The target is a UBC core domain-containing protein from green plants (Viridiplantae): MKWKCHIPGKQATDWEGGFYPLTMEFSEDYPTKPPKCKFPAGFFHPNIYPSGTVCLSILNEDEGWRPSITIKQLLLGIQELLDTPNPGSPAQSDAFVLFTQQKAEYVKKVKRQAASYPPPS

The starting minibinder has 65 residues: MSKLEFRIIMVREDKKPEIAELAIELLDGDGLDPEKFRKILRRFKKNKAEIRFKIDGEEFMIRAE

Predicted complex (target, then binder):
Amino acid sequence: MKWKCHIPGKQATDWEGGFYPLTMEFSEDYPTKPPKCKFPAGFFHPNIYPSGTVCLSILNEDEGWRPSITIKQLLLGIQELLDTPNPGSPAQSDAFVLFTQQKAEYVKKVKRQAASYPPPS
Amino acid sequence: MSKLEFRIIMVREDKKPEIAELAIELLDGDGLDPEKFRKILRRFKKNKAEIRFKIDGEEFMIRAE
Repeated sequence: MKWKCHIPGKQATDWEGGFYPLTMEFSEDYPTKPPKCKFPAGFFHPNIYPSGTVCLSILNEDEGWRPSITIKQLLLGIQELLDTPNPGSPAQSDAFVLFTQQKAEYVKKVKRQAASYPPPS
Repeated sequence: MSKLEFRIIMVREDKKPEIAELAIELLDGDGLDPEKFRKILRRFKKNKAEIRFKIDGEEFMIRAE
């Protein structure tokens, strides 16, 4: 079972203006196991793997996943992750290095990516 | 203070009231057991329903495939 979602960039952040596509894939073991969540491959964010897979504790059954976590909570948690990267969970080197060492360049790439995902006209 | 505002985009207009009730349970309900969740997904997929909903003025979208 797979859902296509779009998550808006949070207002008053560098992610504002973007409408970001995300897939949620639910296994037969949901809600015992979390859904697998993916942005497009190559999506720029420190905690998103090059494949697009989201690295987030509430999406990991060995960490913060609980069966009581709702779909609304997942979507809000992923939205919040966009502007609040976790420095303890580097998932791609390009974005992580910029986030930690070249913040101005990081912000520039975030805003360029937001412009490449406009909401539908 | 969170407000749930949503709209449903689907071809079958006669089915929209049923899908709207299921969307409320999905988005605003107090947890879902596995059987109810699967029923909601099957109904959304069968009707090719798209749900657009706002949380704090920001619009999200979900669609079952």

The site combines a target strand running from Met1 to Pro8 with a helix bearing Ile71, Lys72, Leu75, Leu76 and Gln79, bordered by loops. The binder's third strand pairs with the target strand through backbone hydrogen bonds. All structures and outcomes here come from computation, not measurement. Each design is compared with the parent sequence, the best one up to that point, and every swap is in the binder.

## Design 1

Phe37 touches target Trp3, Phe26 and Tyr30, Ile55 meets target Lys72 and Leu76, and Glu58 hydrogen-bonds to target Gln11 and Gln79. What happens with valine in place of Phe37, tryptophan in place of Ile55 and phenylalanine in place of Glu58?

Prediction: The swaps are expected to hurt and are dropped. The binder cannot be placed reliably, so contacts offer no explanation.

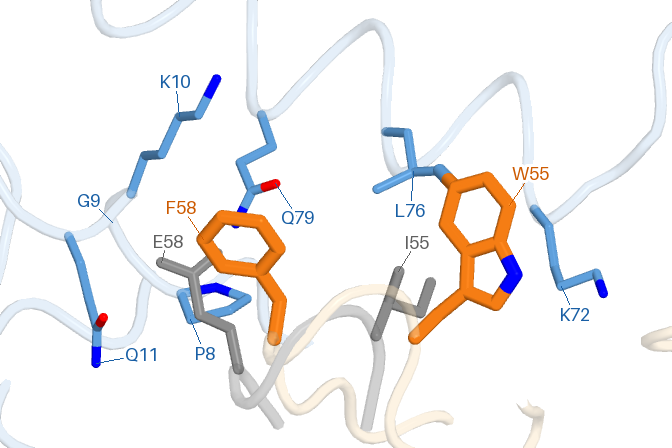
Phenylalanine in place of Glu58 and tryptophan in place of Ile55 (old side chains gray, new orange), near target Gln11, Lys72, Leu76 and Gln79 (blue). Each close-up shows one of several predicted models, with close polar atoms joined by dashes; a bond that most other predictions lack is treated as absent in the text.

## Design 2

Ile62, on the third strand, rests against target Trp3 and Cys5. What does methionine in its place do?

Prediction: The modelled interface improves, and this becomes the parent sequence. Met62 keeps both contacts and also reaches target Ile71 and Leu75. Its longer, flexible side chain probably fills the nonpolar space between the target's strand and helix better.

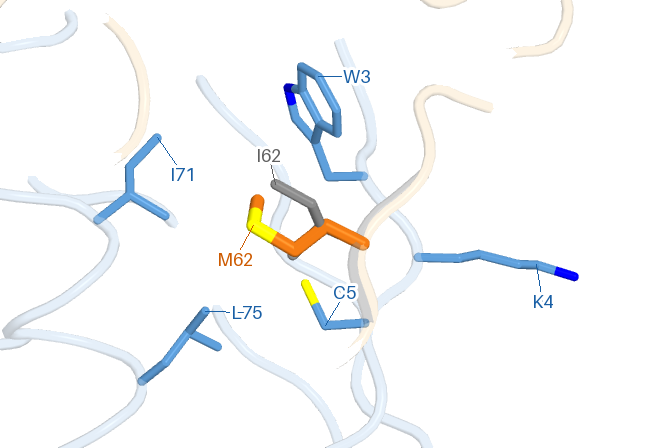
Methionine in place of Ile62, with target Trp3, Cys5, Ile71 and Leu75.

## Design 3

Leu41, in the second helix, touches target Met1 and Trp3, while Glu58 reaches target Lys10, Gln11 and Gln79. How do tyrosine in place of Leu41 and aspartate in place of Glu58 fare?

Prediction: The design is predicted to bind more tightly, and both swaps stay. Tyr41 retains leucine's contacts and adds a hydrogen bond to the backbone of target Lys2. The shorter Asp58 lies against target Pro8 and bonds to Gln11 and Gln79. Either swap could supply the gain.

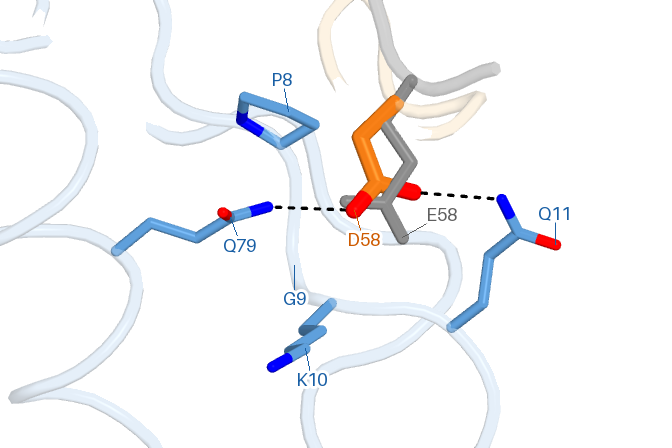
Aspartate in place of Glu58, with target Pro8, Gln11 and Gln79.

## Design 4

Asp28 forms a salt bridge with target Lys72, Phe37 sits among target Met1, Trp3, Phe26, Tyr30 and Ile71, and the Gly57 backbone bonds to target Gln11. What follows from lysine in place of Asp28, isoleucine in place of Phe37 and glutamine in place of Gly57?

Prediction: The predicted effect is negative, so the parent sequence stands. The salt bridge and the Gly57 bond disappear, and Ile37 reaches only target Met1 and Tyr30. Charge reversal and lost aromatic packing are both plausible causes.

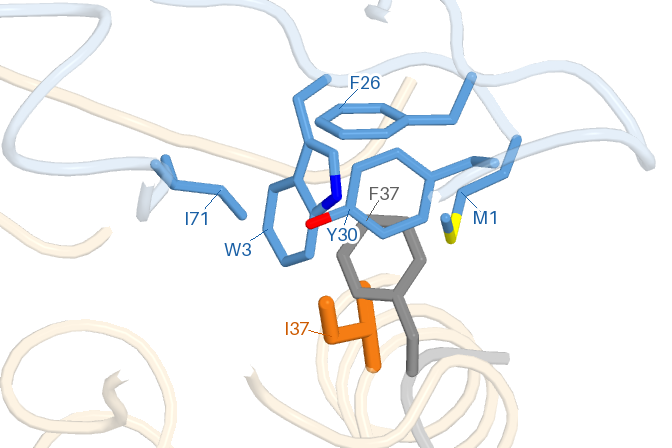
Isoleucine in place of Phe37, with target Met1, Trp3, Phe26 and Tyr30.

## Design 5

In a binder loop, Gly29 grazes target Thr70 and Asp30 touches target Ser68. On the third strand, Arg63 pairs with target Lys4. What about serine in place of Gly29, proline in place of Asp30 and tyrosine in place of Arg63?

Prediction: Together they are predicted to stabilize the complex, and all are kept. Tyr63 preserves the backbone pairing and side-chain contact while removing a positive charge beside target Lys4, which probably relieves repulsion. Pro30 adds contact with target Thr70 and may stiffen the loop.

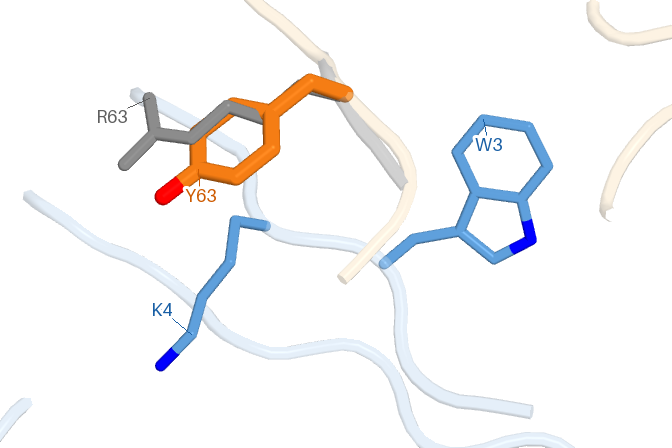
Tyrosine in place of Arg63, with target Trp3 and Lys4.

## Design 6

Leu26, in the first helix, lies against target Trp3 and Ile71, while Arg52 only brushes target Phe19 and Pro120. How does the binder respond to tryptophan in place of Leu26 and valine in place of Arg52?

Prediction: It is predicted to bind much more weakly, and neither swap is kept. Trp26 has leucine's partners, but Phe37 loses target Ile71 and Phe60 loses target Gln79. The bulky ring may displace its neighbors, though Val52, with no lasting target contact, could also contribute.

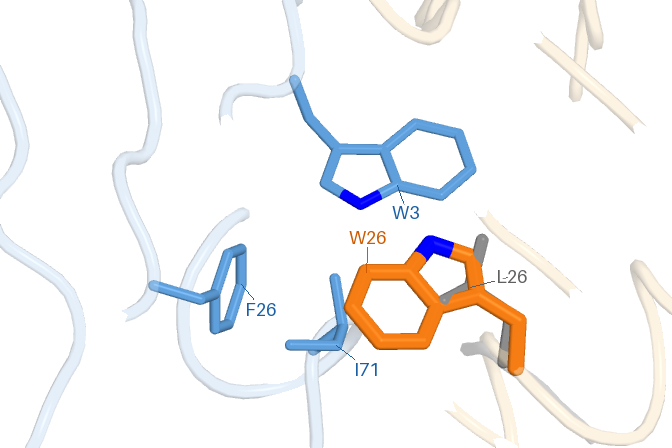
Tryptophan in place of Leu26, with target Trp3, Phe26 and Ile71.

## Design 7

Leu27 touches target Ile71 and bonds to the backbone of target Lys72, the salt-bridge partner of Asp28. Phe60 contacts target Ile7, Pro8, Leu75 and Gln79. What comes of alanine in place of both Leu27 and Asp28, with tryptophan in place of Phe60?

Prediction: The modelled interface deteriorates sharply, and the design is set aside. Trp60 adds contact with target Leu76, but the alanines give up the backbone bond, the salt bridge and their position's hold on target Ile71, probably loosening the first helix.

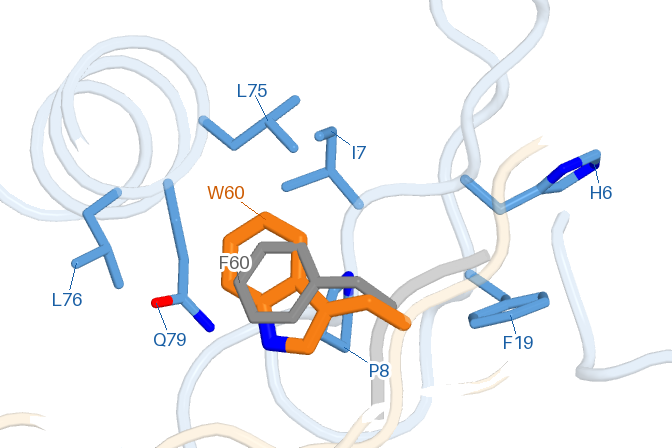
Tryptophan in place of Phe60, with target Ile7, Pro8, Leu75 and Leu76.

## Design 8

Phe53, on the second strand, leans on target Leu75. What is the effect of arginine in its place?

Prediction: This single swap is expected to hurt badly and is discarded. Arg53 leaves target Leu75 and lies beside target Lys72. Trading a hydrophobic contact for two adjacent positive charges is the likely cost.

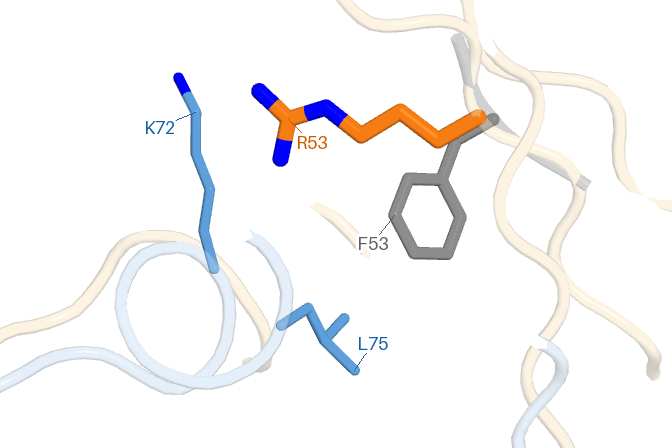
Arginine in place of Phe53, with target Lys72 and Leu75.

## Design 9

Arg7 has no regular target partner, Glu59 skims target Pro8 and Phe19, and Glu65 pairs with the backbone of target Lys2 and forms a salt bridge with target Lys4. What happens with glutamate in place of Arg7, proline in place of Glu59 and glutamine in place of Glu65?

Prediction: The predicted effect is positive, and all three carry forward. Pro59 settles against target Pro8 and Phe19, Gln65 keeps the backbone pairing, and binder Ser2 gains hydrogen bonds to target Lys72. The gains may outweigh the loss of the salt bridge and of hydrogen bonds from Tyr41 and Gly57, though no swap is isolated.

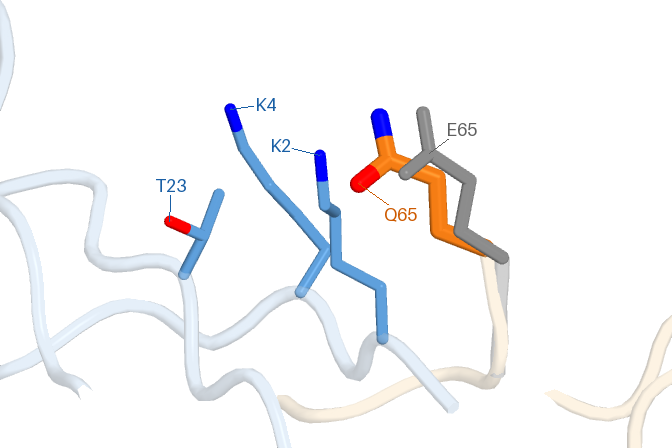
Glutamine in place of Glu65, with target Lys2, Lys4 and Thr23.

## Design 10

Phe44 touches target Trp3, Pro59 meets target Pro8 and Phe19, and Phe60 covers target Ile7, Pro8 and Leu75. How do tyrosine in place of Phe44, asparagine in place of Pro59 and isoleucine in place of Phe60 perform?

Prediction: They are predicted to destabilize the complex greatly and are rejected. No trustworthy bound arrangement emerges, so lost packing around target Pro8 is only a guess.

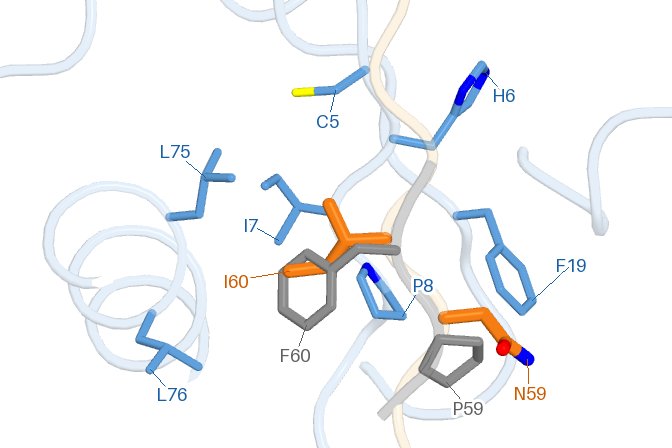
Isoleucine in place of Phe60 and asparagine in place of Pro59, with target Ile7, Pro8, Phe19 and Leu75.

## Design 11

Leu26 contacts target Trp3 and Ile71, and Arg38 lies along target Met1. What results from glutamate in place of Leu26 and threonine in place of Arg38?

Prediction: Much weaker binding is predicted, leaving the parent sequence unchanged. Both positions keep their partners, and Glu26 even hydrogen-bonds to target Trp3, but Phe37 loses touch with that ring. A hydrogen bond probably cannot repay the cost of moving a charge from water into a nonpolar patch.

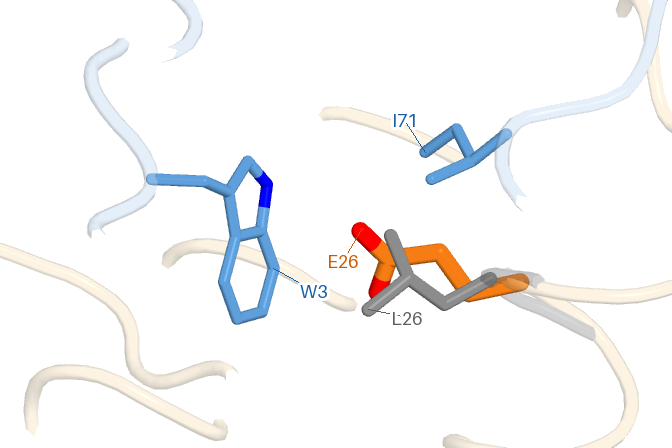
Glutamate in place of Leu26, with target Trp3 and Ile71.

## Design 12

Leu27 meets target Ile71 and Lys72, Asp58 bonds to target Gln79, and Met61 pairs with target His6. What about serine in place of Leu27, glutamate in place of Asp58 and phenylalanine in place of Met61?

Prediction: The predicted effect is strongly negative, and none is retained. Phe61 keeps the pairing and Glu58 adds target Lys10 and Gln11, but Ser27 loses target Ile71, and Ser2 no longer bonds to target Lys72. A poorer fit against the target helix may be responsible.

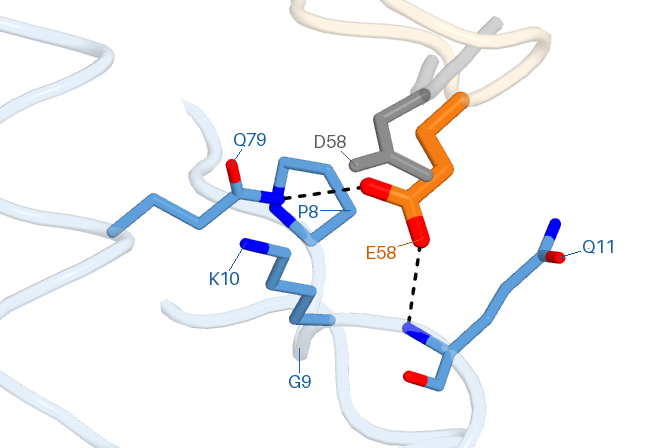
Glutamate in place of Asp58, with target Lys10, Gln11 and Gln79.

## Design 13

Ser2 and Asp28 both engage target Lys72, and Ala64 sits against target Trp3. What follows from glutamate in place of both Ser2 and Asp28, with glycine in place of Ala64?

Prediction: The modelled interface deteriorates severely, so the swaps are dropped. Glu28 retains the salt bridge, but Glu2 loses serine's hydrogen bonds and Gly64 hardly reaches target Trp3. Glycine's flexibility may also unsettle the pairing strand.

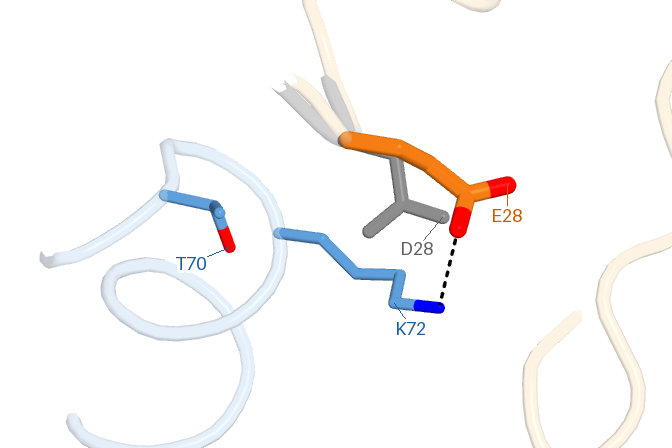
Glutamate in place of Asp28, with target Thr70 and Lys72.

## Design 14

Ser2 hydrogen-bonds to target Lys72 through its backbone and side chain. What does isoleucine in place of Ser2 do alone?

Prediction: The design is predicted to bind more weakly and is not kept. Ile2 has no hydroxyl and makes only glancing contact with target Lys72, while Leu27 slips away from target Ile71. This suggests that serine's hydrogen bonds help seat the binder on the target helix.

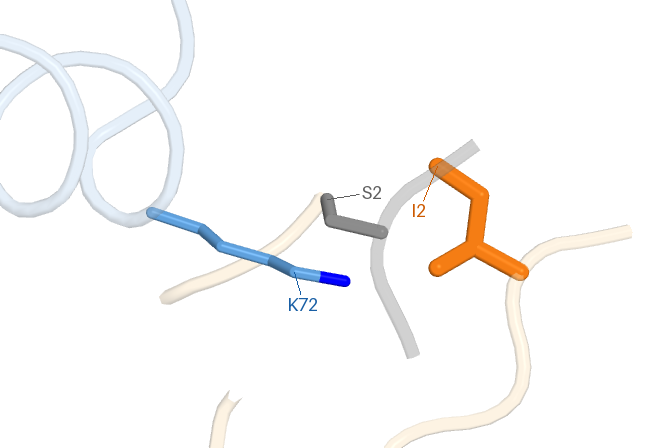
Isoleucine in place of Ser2 near target Lys72, with the old binder laid onto the new pose.

## Design 15

Tyr41 covers target Met1, Lys2 and Trp3, Phe60 touches target Ile7, Pro8 and Leu75, and Met62 meets target Trp3, Cys5 and Ile71. How do histidine in place of Tyr41, leucine in place of Phe60 and phenylalanine in place of Met62 fare?

Prediction: The combination is expected to hurt greatly, and the parent sequence stays. Phe62 adds target Met24 and Leu75, but Leu60 falls short of that same leucine and Ser2 loses its bonds to target Lys72. A rigid ring at position 62 may shift the binder, though the other swaps could matter as much.

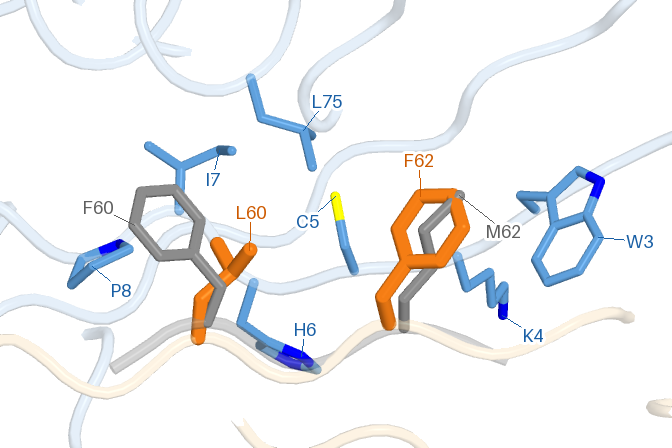
Phenylalanine in place of Met62 and leucine in place of Phe60, with target Trp3, Cys5, Ile7 and Leu75.

## Design 16

Gly31 makes a backbone hydrogen bond with target Pro67, and Met61 both pairs with and lies against target His6. What happens with isoleucine in place of each?

Prediction: The pair is predicted to destabilize the complex and is discarded. Ile31 loses the bond to target Pro67. Ile61 keeps its backbone bond but loses side-chain contact with target His6, perhaps because it is shorter than methionine.

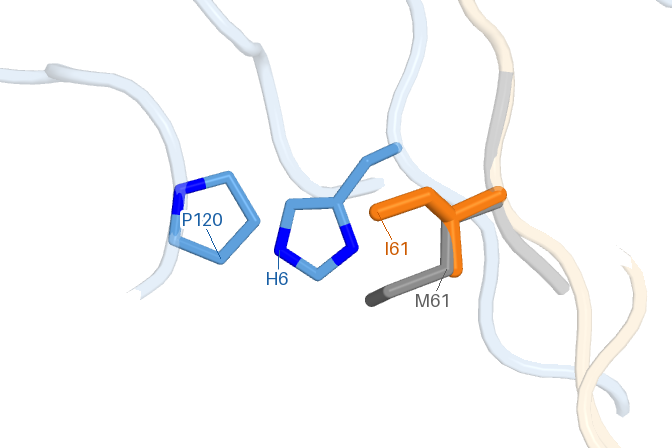
Isoleucine in place of Met61, with target His6 and Pro120.

## Design 17

Gly31 bonds to target Pro67, and Ala64 touches target Trp3. What comes of isoleucine in place of Gly31 with proline in place of Ala64?

Prediction: Expected binding is about the same, and the parent sequence is retained. Pro64 still touches target Trp3. Ile31 again loses the backbone bond, but binder Leu32 now contacts target Pro67, possibly compensating. This hints, without proving it, that Ile61 contributes to the decline in design 16.

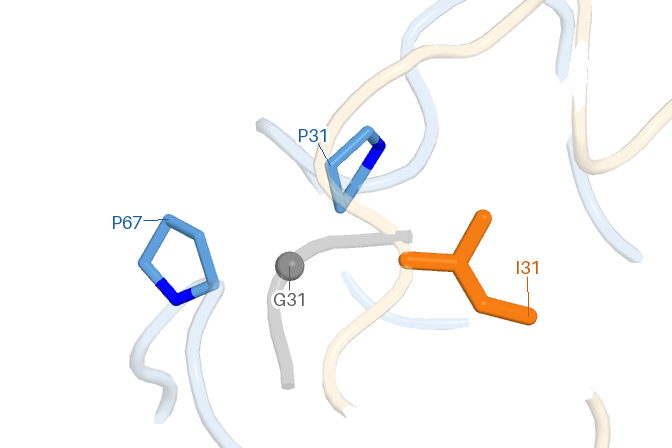
Isoleucine in place of Gly31, with target Pro31 and Pro67.

## Design 18

Ser29 brushes target Thr70, Met62 contacts target Trp3, Cys5 and Ile71, and Ala64 also meets target Trp3. What results from threonine in place of Ser29, glutamine in place of Met62 and glycine in place of Ala64?

Prediction: The design is predicted to bind far more weakly and is rejected. Its position on the target is too uncertain for contacts to be read. A polar amide in a hydrophobic space and a more flexible strand are possible causes.

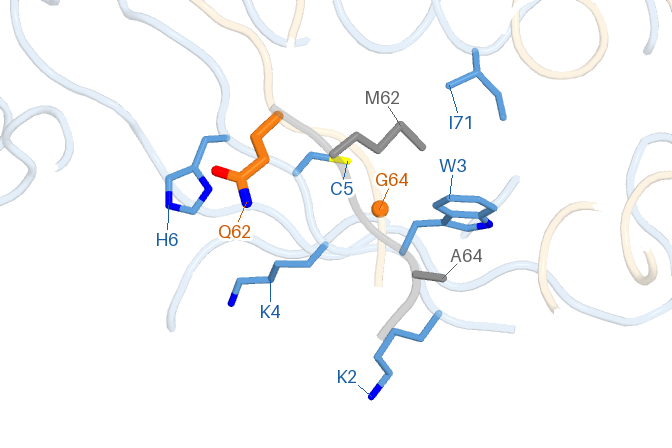
Glutamine in place of Met62 and glycine in place of Ala64, laid onto the earlier design's pose, with target Trp3, Cys5 and Ile71.

## What the predictions favor

The best sequence is that of design 9, which has a confidently modelled interface and is predicted to bind far more tightly than the start: MSKLEFEIIMVREDKKPEIAELAIELLDSPGLDPEKFRKIYRRFKKNKAEIRFKIDGDPFMMYAQ

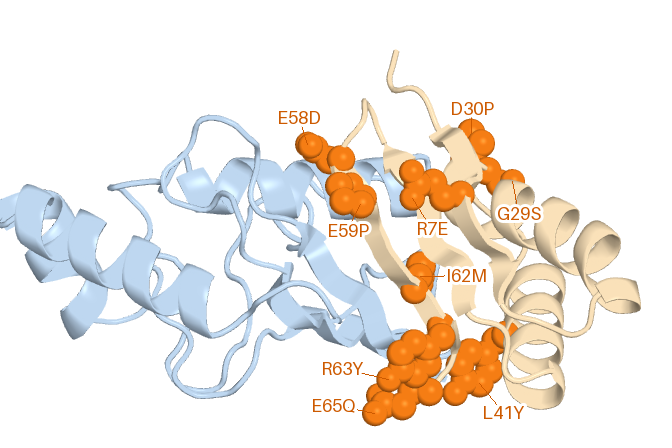
The final complex, with the target pale blue, the binder pale orange and side chains that differ from the start as orange spheres.

The predictions favor a binder that pairs its backbone at positions 61, 63 and 65 with target His6, Lys4 and Lys2, and surrounds target Trp3 with nonpolar and aromatic side chains: Leu26, Phe37, Ile40, Tyr41, Phe44, Met62 and Ala64. Flexible methionine at 62 is the only gain traced to a single swap. Phe53, Ile55 and Phe60 extend the hydrophobic cover over target Leu75.

At the rim, target Lys72 is best met by hydrogen-bonding Ser2 and acidic Asp28, with Leu27 against neighboring target Ile71. Short, acidic Asp58 near target Gln79, uncharged Tyr63 beside target Lys4, and prolines at 30 and 59 all belong to favorable combinations.

The clearest things to avoid are arginine at 53 and the loss of serine's hydrogen bonds at 2. Combined swaps also argue against a very bulky or charged residue at 26, small residues at 27, replacing phenylalanine at 37 or 60, a polar residue at 62 and glycine at 64. An added contact is not expected to help by itself if it comes at the expense of the surrounding fit.